The starting design is a nanobody aimed at a Chryseobacterium protein containing an RNA polymerase sigma-70 region 2 domain.

Target sequence: MTKDVLQKYTDYELCSLIQQKNKSGFDLLYDQYCCLLYGLALKSVRSPEAAVEIVTITFENAWKTIHLYNHRKMKLSVWLVIVFINSTKKYLSSKNIAYTYNPKNFPSFIFDVVQDKAS

Starting nanobody: EVQLVESGGGLVQAGGSLRLSCVASGITISSNVMAWYRQPPGNERDWVATIHDGLTFYADSVKGRFTVSRDNAKNTLYLQMNSLEPEDTATYYCWDYDRRIWGQGTLVTVSS

The predicted pose of the binder on its target:
């Protein structure tokens, strides 16, 4: 029996499911956090296409490294934001996209992408 | 040798403030995910705050009262604790997520 679709799972429950390579665990992680991460990405890069790519990369990296996540040492939401920050930096650098990193602005405009500004 | 050493704990009256320090030696912590935890007497170790690359996160119970910060030149992590309550009484530990090491802890006692 699974919990209600709107029911949040504990960090331990989600981590355990994913570590058992349970596909449902990864889908739940995605469903629970995808909107948060997309919102963070879109506010920073202001491009839906780039935001989708960043979210995709973030979840790929989370999947690859969640076995290193320790729910007793860090909240899953905090860990995911850290994965997102590192993934976004790597994405922007790999595309040669200039940016300013503004952690004080969290949760908005953490990255200020130098776009086609009039200058 | 890699060490994290906490200091700054002590006895303080409710409503008071303390600033905890965690000095790292043998490693540079400037790029690491660092955290503060606390263990109330007879209880498990609870998360307090995390800092990574200028981003800070707080447990709800301390949000607005505690501030985590880092001085990279001194290789030191800080926890500024304001408006202390008796429920804040605990041994406070510094944690380096990247190195998976704990400090020895510093005791904070908040009395009425």
């Amino acid at each position: 029996m699974t919990k209600d679709v709107l029911q949040k799972y504990t960090d331990y429950e989600l981590c355990s499911l994913i570590q058992q390579k349970n596909k449902s665990g990864f889908d739940l992680l995605y469903d629970q956090y995808c909107c948060l991460l997309y919102g963070l990405a879109l506010k920073s890069v202001r491009s839906p296409e780039a935001a989708v790519e960043i979210v995709t990369i973030t979840f790929e990296n989370a999947w690859k490294t969640i076995h290193l996540y320790n729910h007793r040492k860090m909240k899953l939401s905090v860990w995911l934001v850290i994965v997102f920050i590192n993934s976004t930096k790597k994405y922007l650098s790999s595309k040669n996209i200039a940016y300013t990193y503004n952690p004080k602005n969290f949760p908005s405009f953490i990255f200020d992408v130098v776009q086609d500004k009039a200058s | 040798e890699v060490q994290l050493v906490e200091s700054g704990g002590g006895l303080v009256q409710a409503g008071g403030s303390l600033r905890l320090s965690c000095v790292a030696s043998g490693i540079t912590i400037s790029s690491n995910v660092m955290a503060w935890y606390r263990q109330p007497p007879g209880n498990e170790r609870d998360w307090v705050a995390t800092i990574h690359d200028g981003l800070t996160f707080y447990a709800d119970s301390v949000k607005g009262r505690f501030t985590v910060s880092r001085d990279n030149a001194k290789n030191t992590l800080y926890l500024q604790m304001n408006s202390l309550e008796p429920e804040d009484t605990a041994t406070y530990y510094c944690w380096d997520y990247d190195r998976r090491i704990w400090g020895q802890g510093t005791l904070v006692t908040v009395s009425s």

Numbering is sequential along each chain. The binder's CDR2 lies against the target's helical surface around V78, I82 and I85, and reaches target K89, Y101 and F106. Its CDR3 and the framework residues Y37 and W102 gather around the target's K73 loop, while V33 in CDR1 touches target M74 and I82. All structures and outcomes here are computed predictions, untested by experiment.

After H52→Y/G54→R, does the binder hold the target more or less tightly? Less tightly, the prediction suggests. Binder H52 had rested against target I82 and hydrogen-bonded to N86, while G54 only grazed target P103. The variant has no reliable pose, so either CDR2 substitution could be responsible.

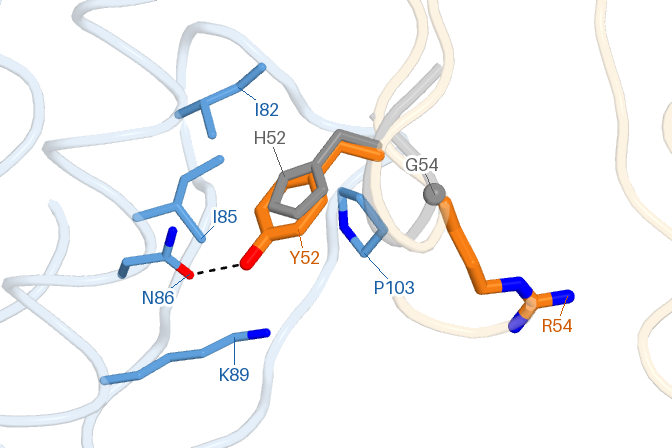
H52→Y/G54→R beside target I82, N86 and P103, with old side chains gray, new ones orange and target residues blue. These views use one predicted model apiece and draw its polar contacts as dashes; the discussion ignores those that don't recur across predictions.

Does V33→F/D53→F/W95→R hurt binding? Yes, predicted binding suffers, and the placement becomes uncertain. Phenylalanine cannot replace the salt bridge from binder D53 to target K89, and arginine puts a positive charge where W95 lay against target K73. Both may be costly, as may the extra bulk at 33.

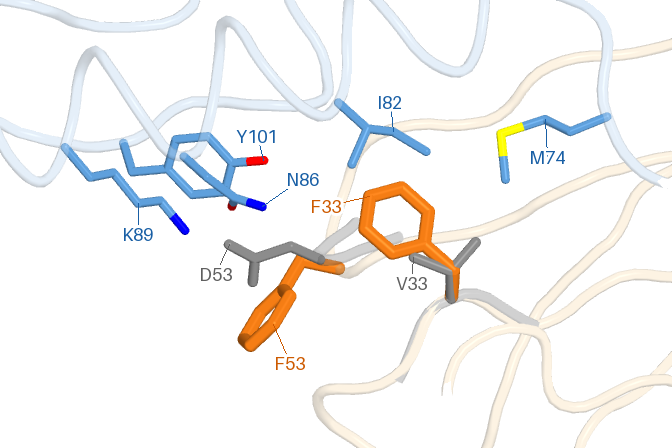
D53→F/V33→F overlaid on the earlier pose, near target M74, I82 and K89.

Is the binder improved by D53→E/G54→I/F57→Y? It appears not; modelled binding worsens, with no dependable pose. Glutamate keeps the charge facing target K89. Isoleucine, however, restricts a backbone that glycine left flexible, and tyrosine brings a hydroxyl toward the hydrophobic target residues V78, V81 and F106.

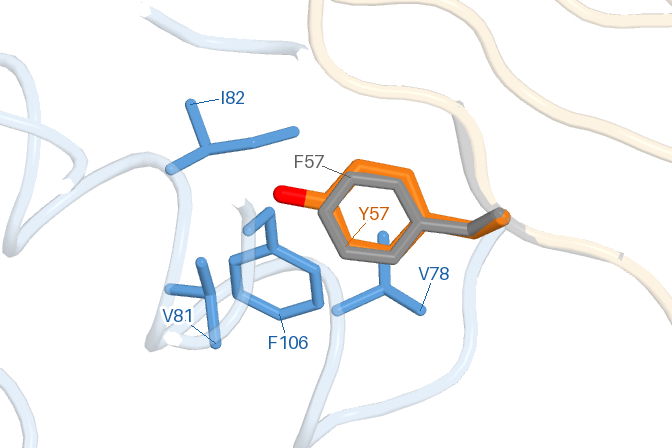
F57→Y overlaid on the earlier pose, among target V78, V81 and F106.

What does G54→D/Y97→V/R100→K do to affinity? Predicted affinity decreases, again without a settled pose. In CDR3, Y97 had covered target K73 and M74, and R100 had hydrogen-bonded to the backbone of target L68. Shorter side chains may not reach as far, though the loss of G54 is also a suspect.

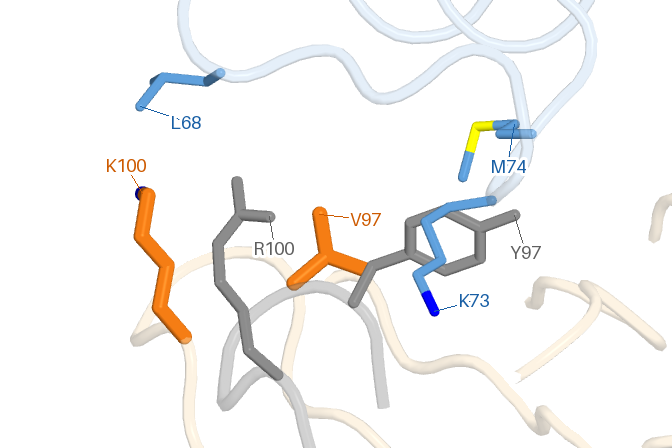
Y97→V/R100→K near target L68, K73 and M74.

Does S31→N/V33→I/H52→Y make the grip tighter or looser? Much tighter, the model suggests, and this variant becomes the running best. Binder Y52 keeps the contact with target I82 and the hydrogen bond to N86, and now also packs against N86. I33 offers a little more hydrophobic surface to target M74 and I82, while N31 makes no lasting contact. The gain probably comes from 33, 52 or both. Since tyrosine works here, G54→R looks the likelier culprit in the first variant.

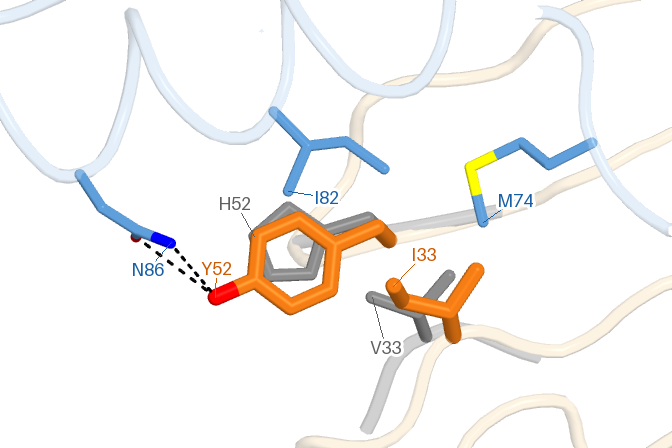
H52→Y/V33→I beside target M74, I82 and N86.

Would G54→Y/F57→G harm binding? Yes, predicted binding suffers badly, and no convincing pose remains. Glycine removes the ring that covered target V78, V81 and F106, while tyrosine adds bulk near target P103. Every replacement of binder G54 has now accompanied an uncertain pose, hinting that the loop needs glycine's flexibility or small size, although none was tested alone.

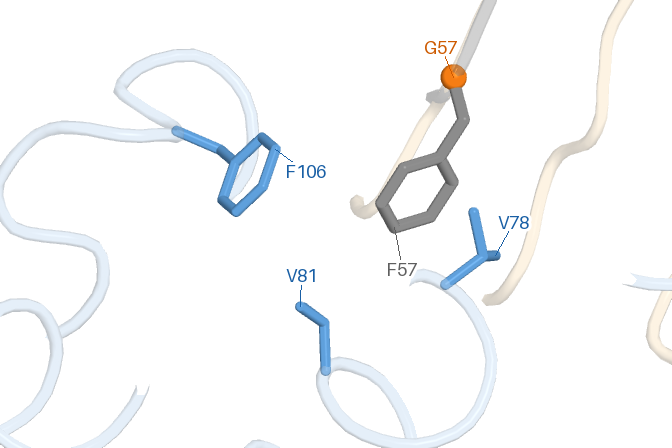
F57→G overlaid on the earlier pose, facing target V78, V81 and F106.

Does D53→E/L55→V/W95→Y improve the binder? It appears so in the prediction, and all three carry forward. Binder E53 preserves the salt bridge to target K89 and the backbone hydrogen bond to Y101, and Y95 lies against target K73 as tryptophan did. V55 keeps target I85, P103 and F106 and adds I110, while binder Y52 now reaches target I85. Perhaps the smaller valine lets CDR2 settle closer.

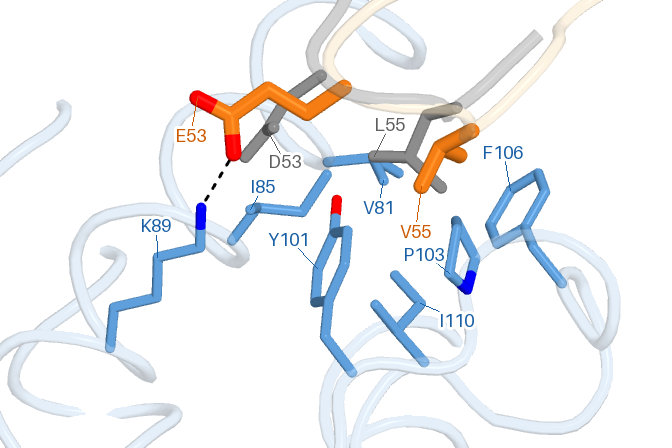
L55→V/D53→E among target I85, K89, Y101, F106 and I110.

How does T56→S/R100→D affect affinity? Computed affinity increases, giving a new running best. Binder R100 no longer had a steady partner by this stage, whereas D100 forms a salt bridge with target K73. Offering that lysine an opposite charge is the likely benefit, since position 56 merely brushes target F106 before and after.

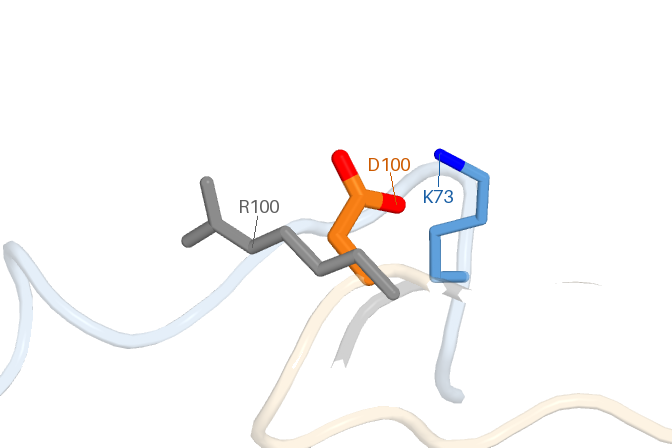
R100→D beside target K73.

With I33→A/V55→I/Y95→W, is binding stronger or weaker? Far weaker, by the prediction. Alanine scarcely reaches target M74 and I82, which isoleucine had covered, and binder Y97 stops packing against target N70. I55 and W95 keep their predecessors' partners, so lost hydrophobic contact at 33 is the most evident explanation.

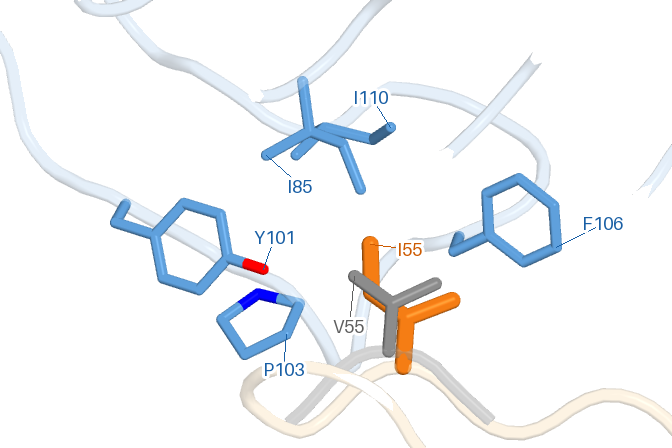
V55→I among target I85, P103, F106 and I110.

Is T50→Y/Y52→Q/E53→Y harmful? Yes, it is expected to be very harmful, and the pose cannot be trusted. In CDR2, a large ring replaces the small threonine against target V78, glutamine gives up the ring lying on target I82 and I85, and tyrosine removes the charge paired with target K89. Any of these could matter.

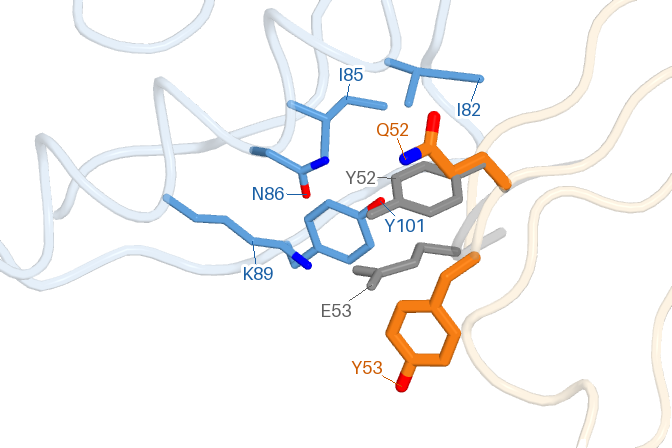
Y52→Q/E53→Y overlaid on the earlier pose, near target I82, N86 and K89.

Is the design better with V55→L/S56→T/F57→W? It appears not; predicted binding worsens. Leucine loses target I110, T56 has no steady contact, and tryptophan trades target F106 for I82. In the framework, Y37 stops packing on target K73, and W47 on target K75 and V78. The larger ring may be nudging the binder out of its seat.

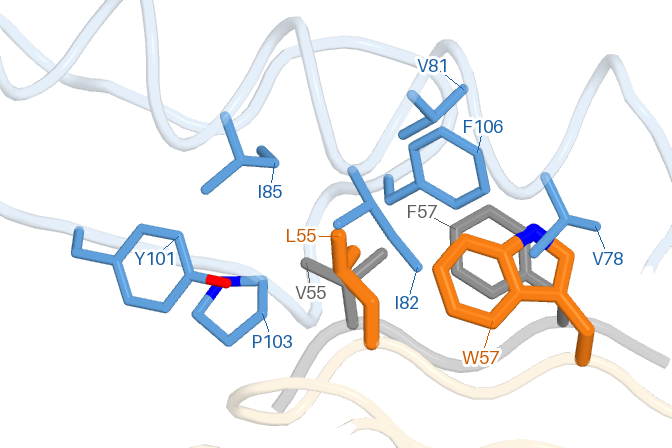
V55→L/F57→W near target V78, V81, I82 and F106.

What happens to affinity with I33→V/Y52→F/V55→L? Modelled affinity falls sharply. Binder F52 still covers target I82 and I85 but, lacking a hydroxyl, loses the hydrogen bond to N86. L55 again misses target I110, and binder Y97 no longer packs on target N70. V33 keeps the same partners with a smaller side chain. Several modest losses may be adding up.

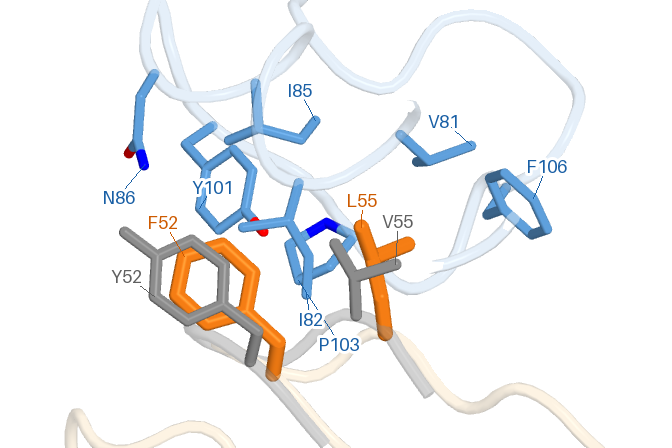
V55→L/Y52→F near target I82, I85, N86 and F106.

After T50→K/E53→A/Y97→F, does the binder hold on more or less firmly? Much less firmly, the model suggests, and it finds no reliable pose. Lysine puts a charge beside hydrophobic target V78, and alanine cannot pair with target K89. Binder Y97 had by now been hydrogen-bonding to the backbone of target L68 and N70, a role for which phenylalanine lacks the hydroxyl.

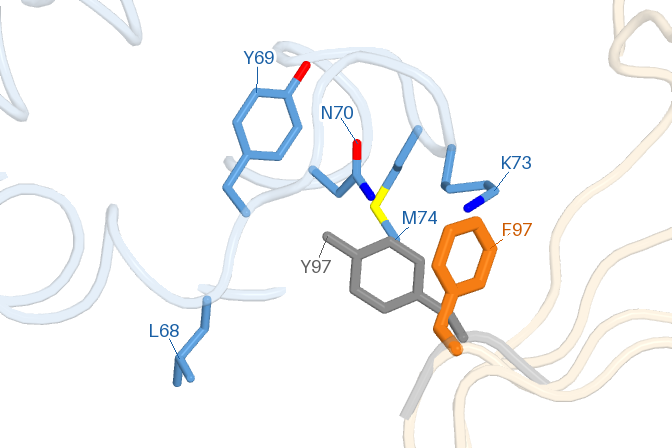
Y97→F overlaid on the earlier pose, near target L68, N70 and K73.

Does E53→D/V55→L/R99→K come at a cost? Yes, predicted binding suffers. Binder D53 retains target K89 and Y101, and position 99 has no steady contact either way. But L55 loses target I110, and binder Y52 loses target I85. This undoes the contacts gained when E53 and V55 arrived together, supporting that pair without separating their contributions.

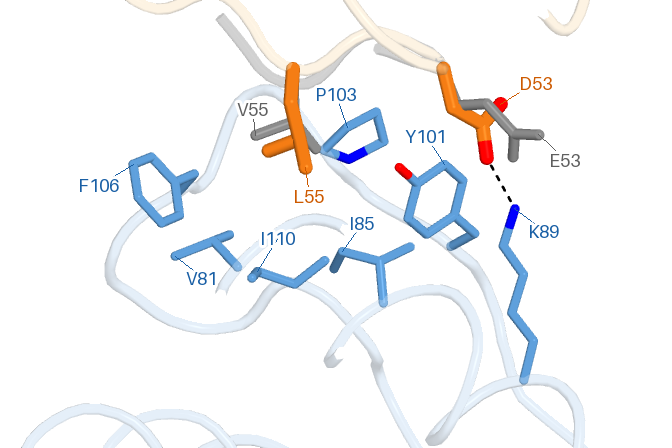
V55→L/E53→D among target I85, K89, Y101 and I110.

Does Y52→K/F57→Y make a better binder? It appears not; computed binding is far worse, with no credible pose. Lysine replaces the ring on target I82 and I85 with a flexible, charged chain, and Y57 again brings a hydroxyl to a hydrophobic patch. Both plausibly suit this surface poorly.

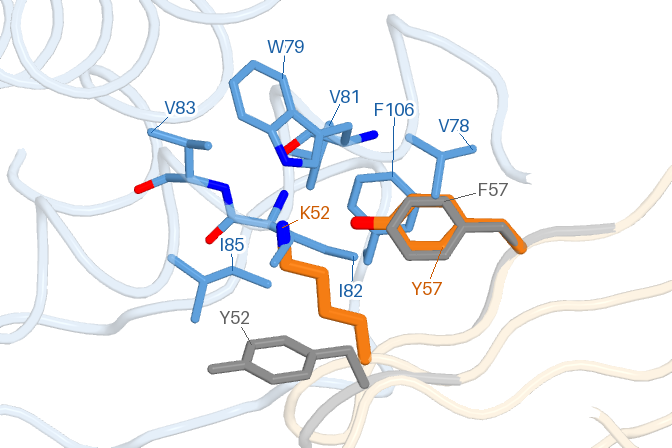
F57→Y/Y52→K overlaid on the earlier pose, near target V78, I82, I85 and F106.

What is the effect of Y52→F/E53→D/F57→M on affinity? Predicted affinity decreases. Binder F52 keeps its packing but loses the hydrogen bond to target N86, and binder Y37 stops packing on target K73. M57 still touches target V78, V81 and F106, and D53 even adds a hydrogen bond to target Y101. That addition apparently does not offset the losses.

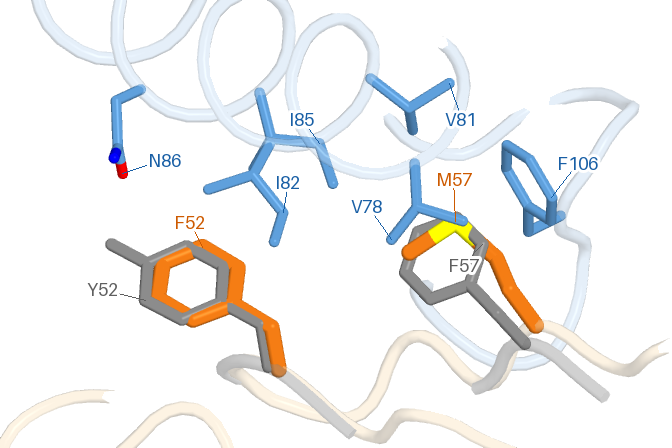
Y52→F/F57→M near target V78, I82, N86 and F106.

The best design overall carries S31→N/V33→I/H52→Y/D53→E/L55→V/T56→S/W95→Y/R100→D. It is predicted to bind far better than the start, with a confidently modelled interface.

Final nanobody: EVQLVESGGGLVQAGGSLRLSCVASGITISNNIMAWYRQPPGNERDWVATIYEGVSFYADSVKGRFTVSRDNAKNTLYLQMNSLEPEDTATYYCYDYDRDIWGQGTLVTVSS

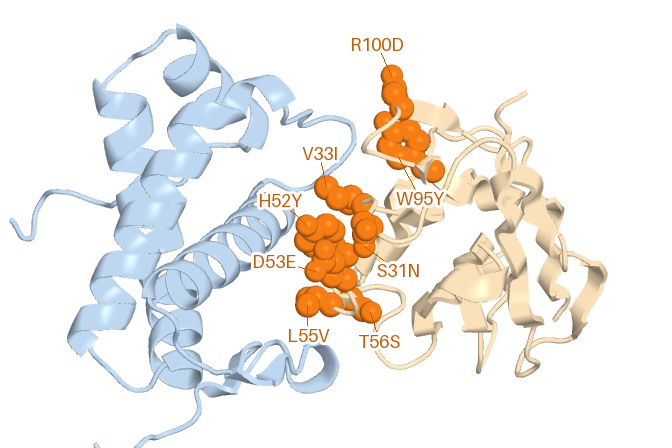
The final complex, with the target pale blue, the binder pale orange and side chains that differ from the start as orange spheres.

The predictions favor a binder that covers this target's hydrophobic surface with closely fitted side chains: isoleucine at 33 against target M74 and I82, valine at 55 against I85, P103, F106 and I110, and phenylalanine at 57 against V78, V81 and F106. They favor tyrosines where packing and hydrogen bonding are both available, at binder 52 for target I82, I85 and N86, and at binder 97 for the target's L68–M74 stretch. They also favor acidic partners for the target's lysines, with binder E53 meeting K89 and D100 meeting K73, which is flanked by the binder's aromatic Y37, Y95, Y97 and W102.

The predictions argue against replacing binder G54, putting large residues at 50, shrinking 33, removing the charge at 53 or the hydroxyl at 52, returning to leucine at 55, or changing F57. Because substitutions always came in groups, each of these preferences remains an inference.